# Mutating an antibody Fv against a plant proteinase inhibitor

The target was a proteinase inhibitor from Mesangiospermae.

Target sequence (residues named without a prefix): MPLCPGAGKKSWPEVVGQSGEDAAAKIERENHNVRAIVIPEGSATTLDRRCDRVWVWVNRNGTVTKAPKVG

Starting Fv (heavy chain H: and light chain L:, each numbered sequentially): VH: QVQLVQSGAEVKKPGASVKVSCKGSGYTFTSYAIHWVRQAPGQRLEWIGEILPRSDVKKYNQKFKGRVTLTVDISASTAYMELSSLRSEDTAVYYCAREFIELSDIAFDIWGQGTLVTVSS VL: DVVMTQSPLSLPVTPGEPASISCRSSQSVLYEGYFPELNWYLQKPGQSPQLLIYGISNRFSGVPDRFSGSGSGTDFTLKISRVEAEDVGVYYCMQILGFQFTFGQGTKVEIK

Predicted starting complex, target first:
Amino acid sequence: MPLCPGAGKKSWPEVVGQSGEDAAAKIERENHNVRAIVIPEGSATTLDRRCDRVWVWVNRNGTVTKAPKVG
Amino acid sequence: QVQLVQSGAEVKKPGASVKVSCKGSGYTFTSYAIHWVRQAPGQRLEWIGEILPRSDVKKYNQKFKGRVTLTVDISASTAYMELSSLRSEDTAVYYCAREFIELSDIAFDIWGQGTLVTVSS
Amino acid sequence: DVVMTQSPLSLPVTPGEPASISCRSSQSVLYEGYFPELNWYLQKPGQSPQLLIYGISNRFSGVPDRFSGSGSGTDFTLKISRVEAEDVGVYYCMQILGFQFTFGQGTKVEIK
């Protein structure tokens, strides 16, 4: 798998269990080169790998269920 | 309905500042970046910068050399662009636009109506 | 940094005929996990720009299927299979690279 070579934080395990919106805001503040995209569990996504994207998976209550990471 | 409504036209003298507002409605304001784009008479569209309302993260086109400031008032669902040290070549229509993301494809899906800023003595 | 160059800058067309607009970027960044992004916008006379195509080839909601986008690398094309009178205006391509957004000069499409 390709690695994203840019500087900066690439994983946010600490936000699991927090609201998706709060997690997205933190991700955006801590890495200015990504978009944090809040997405419901089970949603279909592309098969690509991106260095400018962080999926924020949430359950139906809007709670983060997986550690977000760049990809 | 989703819309962006901008403040009215402004006439300014060189050296002054202008602050244009952009009020979003019909959607969750904090979920979408707001971009600012201008168009001088007869010229191409020119990106000024963006602001992410939920995080207050900003990026600017370097051409503006620190003359632009982007802010948001989340409680009013309103973004602002302030351009200082105005010059005659800053005469343009200024647009705000909402960032649309589809699986990481980025575009501007909703545009404000535009605000004419005229800089003249 | 990225310069977007459109061709032609003026495109008079006869209704019912096809039209093609070219957009070329001064660079294509193909780092692992970064893809070129290109949008097409139409600015009808007296209006704000409106989105037509995103992600090179995806038609935005409500955009007629006579509009299609294609391309890769540094060369991109918008095609209109059968131009209609409502299609007049200025067409702009826009590239997204590293969250820096750059528009082409515009192509004015008008009925001759």
């Amino acid at each position: 798998m390709p690695l994203c070579p840019g500087a900066g934080k690439k994983s946010w395990p600490e936000v699991v269990g927090q609201s998706g919106e709060d997690a997205a805001a933190k991700i955006e503040r801590e890495n200015h080169n990504v978009r944090a995209i809040v997405i419901p569990e089970g949603s279909a996504t592309t098969l690509d790998r991106r260095c400018d994207r962080v999926w924020v998976w949430v359950n139906r209550n809007g709670t983060v269920t997986k550690a977000p990471k760049v990809g | 309905q989703v819309q962006l409504v901008q403040s009215g036209a402004e006439v300014k003298k060189p050296g002054a500042s202008v602050k244009v507002s952009c009020k979003g409605s019909g959607y969750t304001f904090t979920s979408y970046a707001i971009h600012w784009v201008r168009q001088a008479p007869g010229q191409r569209l020119e990106w000024i910068g963006e602001i992410l309302p939920r995080s207050d993260v900003k990026k600017y086109n370097q051409k503006f050399k620190g003359r632009v400031t982007l802010t948001v008032d989340i409680s009013a669902s309103t973004a602002y662009m302030e351009l200082s040290s105005l010059r005659s070549e800053d005469t343009a229509v200024y647009y705000c636009a909402r960032e649309f993301i589809e699986l990481s494809d980025i575009a501007f899906d909703i545009w404000g109506q535009g605000t004419l800023v005229t800089v003249s003595s | 940094d990225v310069v977007m160059t459109q061709s032609p800058l003026s495109l008079p067309v006869t209704p019912g005929e096809p039209a093609s607009i070219s957009c070329r970027s001064s660079q294509s960044v193909l780092y692992e996990g970064y893809f070129p992004e290109l949008n097409w916008y139409l600015q009808k006379p007296g209006q704000s720009p409106q989105l037509l195509i995103y992600g090179i080839s995806n038609r935005f909601s409500g955009v007629p299927d006579r509009f299609s986008g294609s391309g890769s690398g540094t060369d991109f094309t918008l095609k209109i299979s059968r131009v209609e009178a409502e299609d007049v205006g200025v067409y702009y391509c826009m590239q997204i690279l590293g969250f820096q957004f750059t528009f082409g000069q515009g192509t004015k499409v008008e009925i001759k």

All structures and outcomes below were computed, so they are plausible predictions that no measurement has verified.

## 1. H:K59S/H:I101E

The H:K59S/H:I101E variant was predicted to lose much of its affinity relative to the starting design, which remained the reference. In CDR-H2, H:K59 had rested against target H32 and hydrogen-bonded to its backbone, while H:I101 in CDR-H3 had lain against target R35. The candidate could not be placed reliably on the target. Serine was probably too short for that bond, and glutamate may have spoiled a nonpolar contact, but the effects were not separated.

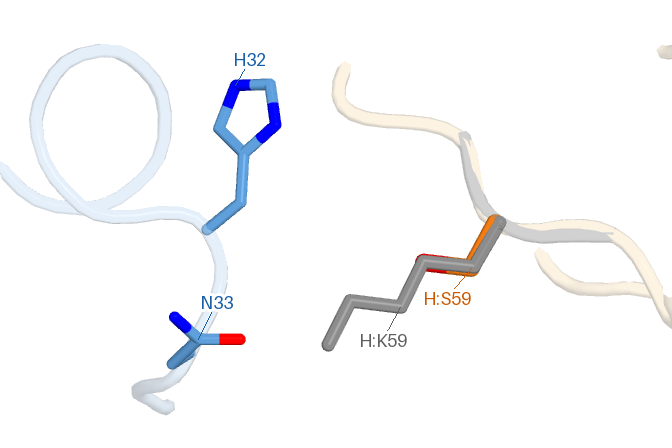
H:K59S, overlaid on the reference pose near target H32 and N33, with the old side chain gray, the new one orange and target residues blue. Throughout, dashed lines are the polar contacts of just the one model drawn; the text follows the consensus of the predictions, so the two can differ.

## 2. H:E102D/L:G98N

This candidate carried H:E102D/L:G98N and was modelled as a tighter binder than the reference. Neither position, in CDR-H3 and CDR-L3 respectively, touched the target consistently before or after. Elsewhere, H:L103 settled against target W55, and H:S55 against target E28. The benefit may therefore have come indirectly, through loop shape. Both mutations were carried into the new reference.

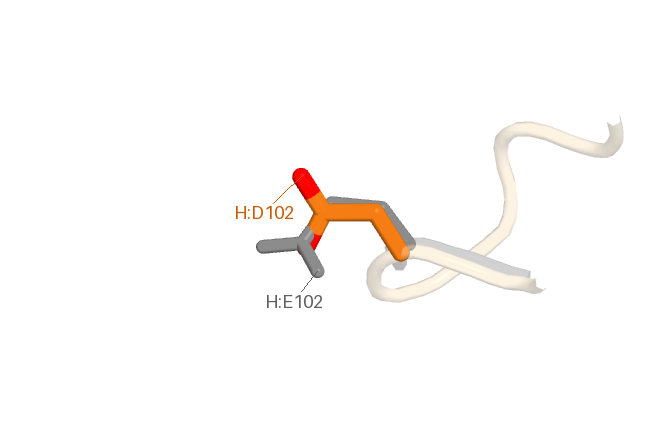
H:E102D, with no target residue near enough to be drawn.

## 3. H:E50A/H:V57Y

Applied to the reference, H:E50A/H:V57Y was predicted to be highly detrimental to binding. In CDR-H2, H:E50 had formed a salt bridge with target R35, and H:V57 had fitted against target E28, R29 and H32. No dependable binding mode emerged. Alanine could not supply the charge, and tyrosine may have been too bulky beside the target helix.

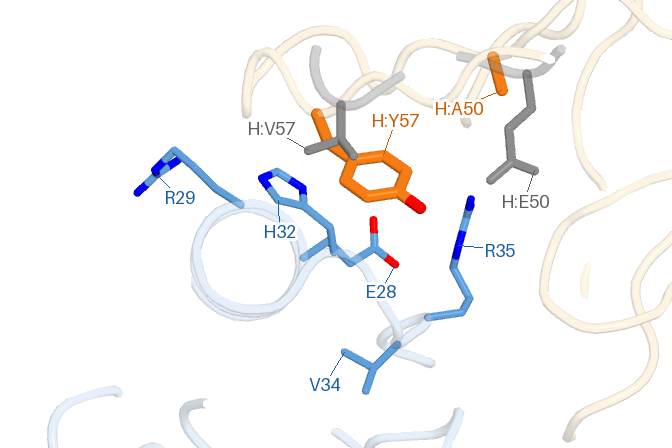
H:E50A/H:V57Y with target E28, R29, H32, V34 and R35.

## 4. H:L103I/L:F99W

Carrying H:L103I/L:F99W, the binder was expected to attach less firmly. H:I103 kept the leucine's contact with target W55 and also reached T46. In CDR-L3, L:W99 covered target N33, V34, R35 and D52 as phenylalanine had, adding a hydrogen bond to the N33 backbone. These local gains did not explain the decline, although H:R54 lost its packing against target E28, perhaps reflecting a shifted fit.

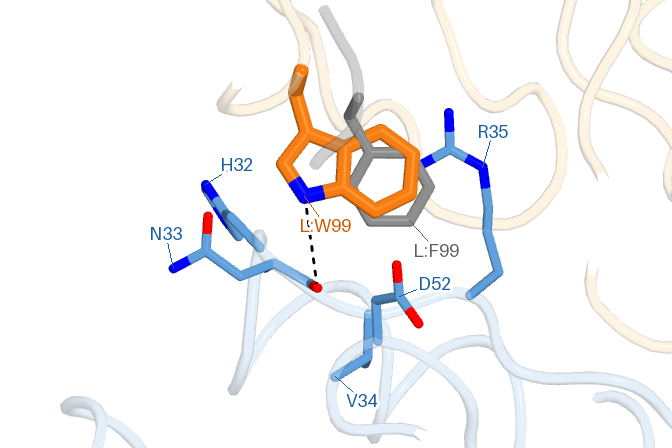
L:F99W with target H32, N33, V34, R35 and D52.

## 5. L:Y31D/L:E37Q

The L:Y31D/L:E37Q variant was predicted to gain affinity. Within CDR-L1, neither L:Y31 nor L:D31 made a lasting target contact, and the salt bridge from L:E37 to target R50 dwindled to a glancing touch with glutamine. Meanwhile, H:L52 gained contact with target R35. The contacts did not clearly explain the improvement, but that salt bridge appeared dispensable here. This candidate became the reference.

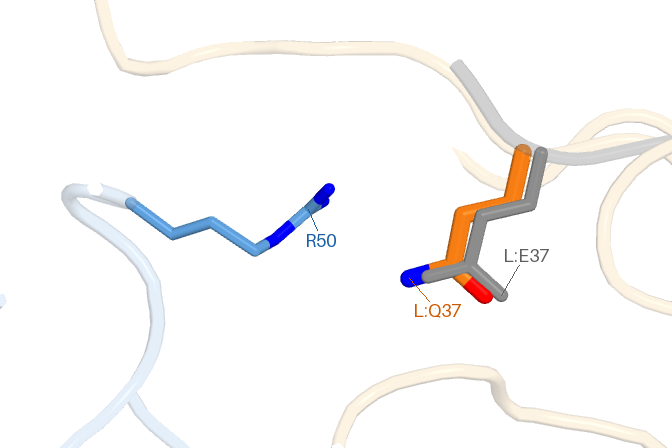
L:E37Q with target R50.

## 6. H:S104K/L:Y34R

With H:S104K/L:Y34R under evaluation, the computed result was a looser binder than the reference. In CDR-H3, H:S104 had hydrogen-bonded to target R53, whereas lysine lay against R50 instead. L:R34 preserved the tyrosine's contact with target C51. The lost bond may have mattered, as may the added positive charge near an arginine-rich surface.

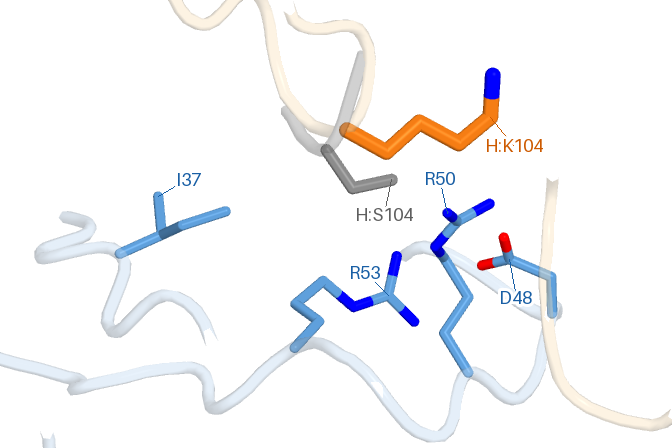
H:S104K with target I37, D48, R50 and R53.

## 7. H:S55E/L:G33Q

H:S55E/L:G33Q was predicted to harm binding severely. H:S55 had touched A25 and hydrogen-bonded to E28 on the target helix, while L:G33 had bonded backbone to backbone with target C51. The candidate found no convincing position. Glutamate plausibly repelled E28, and glutamine may have disfavored a backbone shape that glycine allowed.

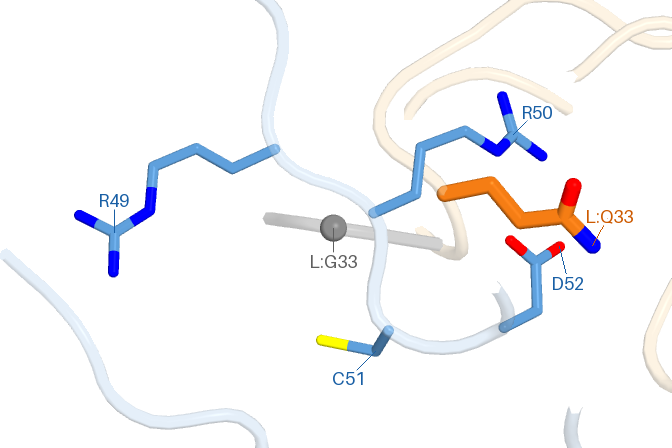
L:G33Q, overlaid on the reference pose, with target R49, R50, C51 and D52.

## 8. H:E50K/L:E32Q

Carrying H:E50K/L:E32Q, the binder was expected to attach far less firmly. H:E50 had paired with target R35, whereas L:E32 had only grazed target C51. The new complex was too uncertain to yield contacts. Reversing the charge beside R35 was the likelier cause, consistent with candidate 3, though neither candidate changed H:E50 alone.

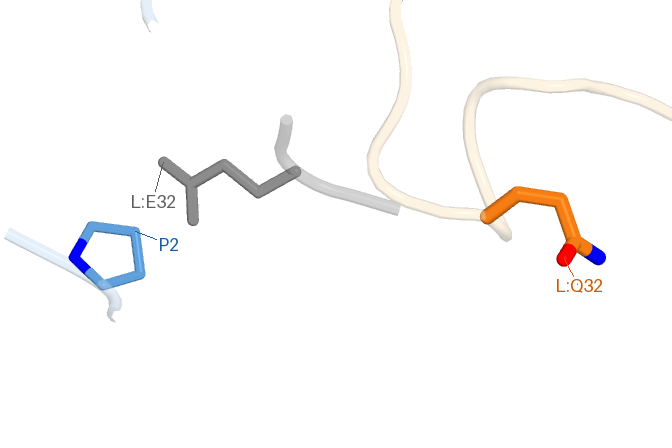
L:E32Q, overlaid on the reference pose, with target P2.

## 9. H:L52E/L:F35W

The H:L52E/L:F35W variant was predicted to suffer a large loss of affinity. H:L52 had nestled against target E28 and R35, and the backbone of L:F35 had hydrogen-bonded to target R50. No reliable arrangement was obtained. A carboxylate beside E28 may have been unfavorable despite the nearby arginine, or the larger tryptophan may have displaced CDR-L1.

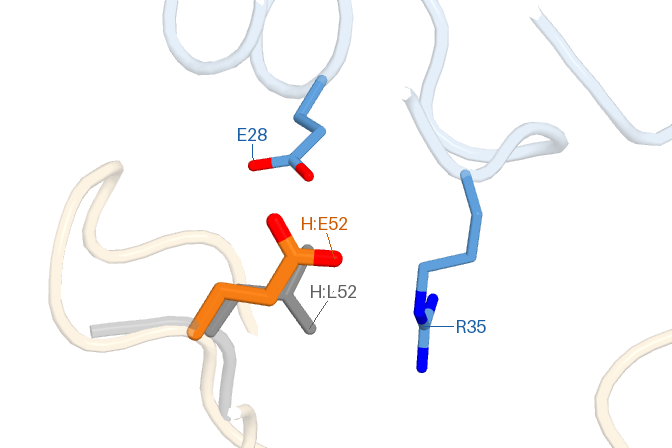
H:L52E, overlaid on the reference pose, with target E28 and R35.

## 10. H:S55M/L:Y34W

Here the mutations were H:S55M/L:Y34W, and the modelled binder was much looser than the reference. H:S55 had hydrogen-bonded to target E28, and L:Y34 had leaned on target C51. Their replacements could not be located with confidence. Both added bulk, and methionine lacked serine's hydroxyl. Together with candidate 7, this suggested that a small hydrogen-bond donor suited the spot beside the helix.

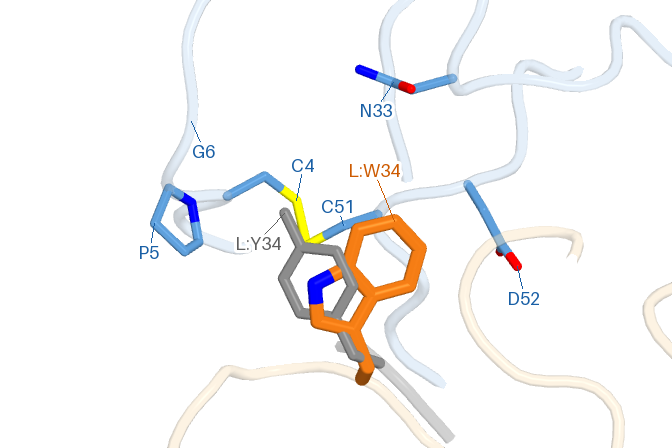
L:Y34W with target C4, P5, G6, N33, C51 and D52.

## 11. H:E99D/L:E32W

Applied to the reference, H:E99D/L:E32W was predicted to be detrimental to binding. In CDR-H3, H:D99 retained the salt bridge to target R35. L:W32 exchanged a faint contact with target C51 for packing against target L3 and R49. The contacts offered no clear explanation, though the shorter aspartate might have bridged with poorer geometry.

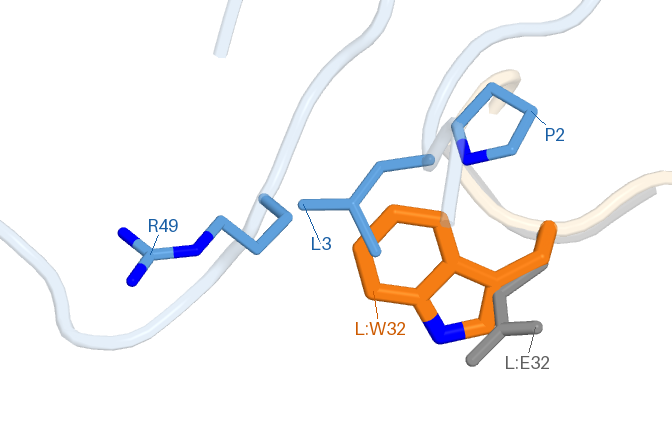
L:E32W with target P2, L3 and R49.

## 12. H:L103Y/L:Y34S

With H:L103Y/L:Y34S, the binder was expected to hold the target less firmly. H:Y103 met target T45 and T46 in place of W55, and L:S34 lost the tyrosine's contact with target C51. The backbone bond from L:F35 to target R50 also disappeared, although H:S104 now touched R50. The new contacts apparently did not compensate for those lost.

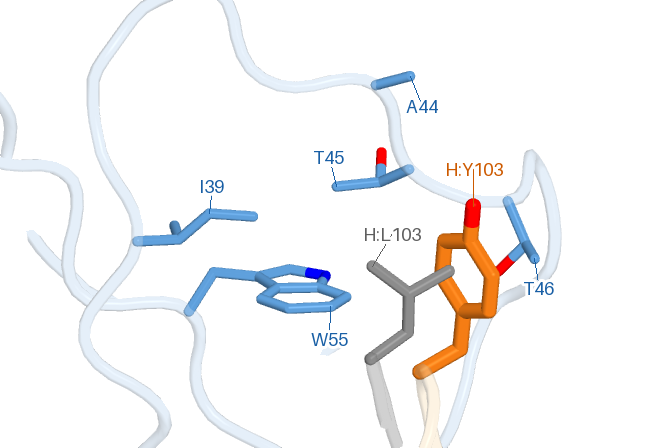
H:L103Y with target I39, A44, T45, T46 and W55.

## 13. H:V57R/L:E32V

The H:V57R/L:E32V variant was predicted to lose affinity sharply. H:R57 kept the valine's contacts with target E28 and H32, lost R29, and hydrogen-bonded to the backbones of E28, N31 and V34. It also brought positive charge close to target R35, and H:S55 lost its bond to E28. L:V32, like the glutamate, only brushed target C51, while L:Y34 gained contact with target D52. Repulsion and the lost serine bond may have outweighed the additions.

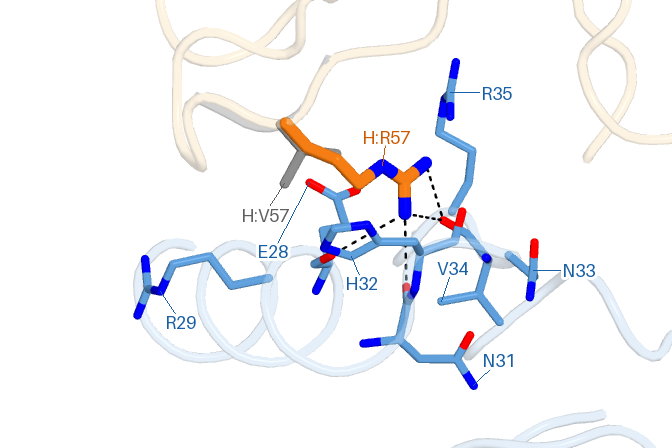
H:V57R with target E28, R29, N31, H32, V34 and R35.

## 14. H:L52Y/L:E32G

This candidate introduced H:L52Y/L:E32G and was computed to be a far looser binder than the reference. H:Y52 met target E28 and R35 as leucine had, and contact with target C51 stayed marginal at L:G32. Although L:Y34 reached target D52, the backbone bond between L:G33 and C51 was lost. Adjacent glycines may have made CDR-L1 too flexible, though crowding by H:Y52 could not be excluded.

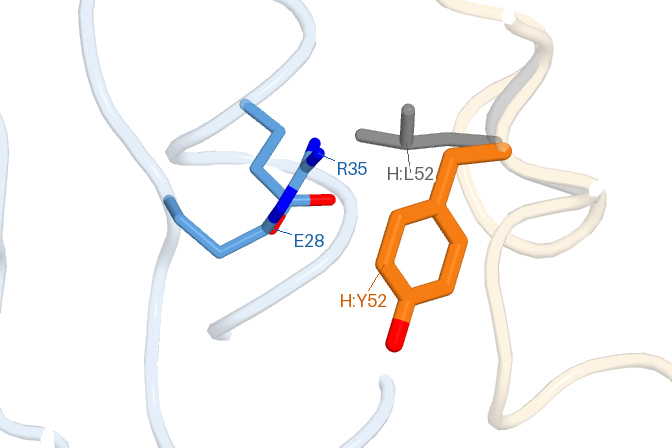
H:L52Y with target E28 and R35.

## 15. L:G33A/L:F99V

L:G33A/L:F99V was predicted to be very damaging to binding. L:G33 had supplied the backbone bond to target C51, and L:F99 had spanned target N33, V34, R35 and D52. No trustworthy complex resulted. Valine probably could not cover the ring's footprint, and even alanine's methyl group may have disturbed CDR-L1.

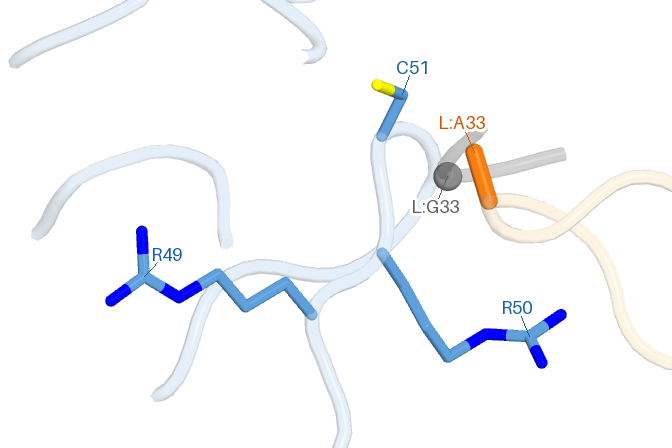
L:G33A with target R49, R50 and C51.

## What the predictions favored

The best design overall was candidate 5, which carried H:E102D/L:Y31D/L:E37Q/L:G98N. It was predicted to bind better than the start, with moderate confidence in its interface.

Final sequence: VH: QVQLVQSGAEVKKPGASVKVSCKGSGYTFTSYAIHWVRQAPGQRLEWIGEILPRSDVKKYNQKFKGRVTLTVDISASTAYMELSSLRSEDTAVYYCAREFIDLSDIAFDIWGQGTLVTVSS VL: DVVMTQSPLSLPVTPGEPASISCRSSQSVLDEGYFPQLNWYLQKPGQSPQLLIYGISNRFSGVPDRFSGSGSGTDFTLKISRVEAEDVGVYYCMQILNFQFTFGQGTKVEIK

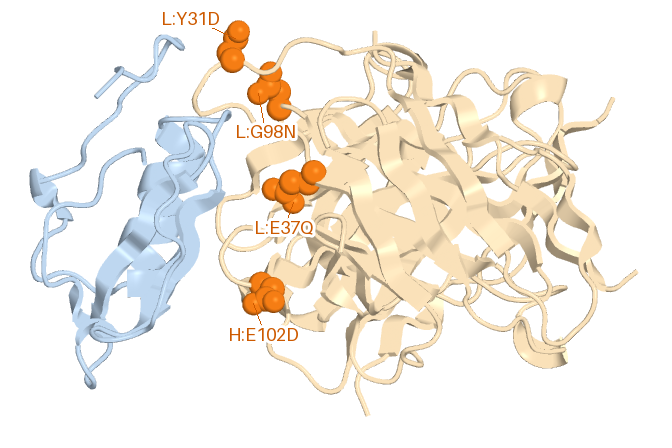
The final complex, with the target pale blue, the binder pale orange and side chains that differ from the start as orange spheres.

Because mutations came in pairs, preferences at single positions remained inferences. Around target R35, the predictions favored glutamates at H:E50 and H:E99, with nonpolar support from H:L52, H:I101 and the ring of L:F99. Along the target helix and adjoining loop, they favored the salt bridge from H:R54 to E28, a small hydrogen-bond donor at H:S55, a compact hydrophobic group at H:V57, and the long reach of H:K59 to the H32 backbone.

Elsewhere, they favored leucine at H:L103 against target W55 and a small hydroxyl side chain at H:S104 for target R53. The target's R50 and C51 were held by the backbones of L:F35 and L:G33, with glycine preferred at the latter and the ring of L:Y34 alongside.

The predictions argued against adding positive charge near the target's arginines, placing acids beside E28, enlarging the CDR-H2 contact residues or disturbing the backbone around L:G33. They favored keeping this core intact and varying its periphery, although every pair that replaced the marginal L:E32 also fared worse.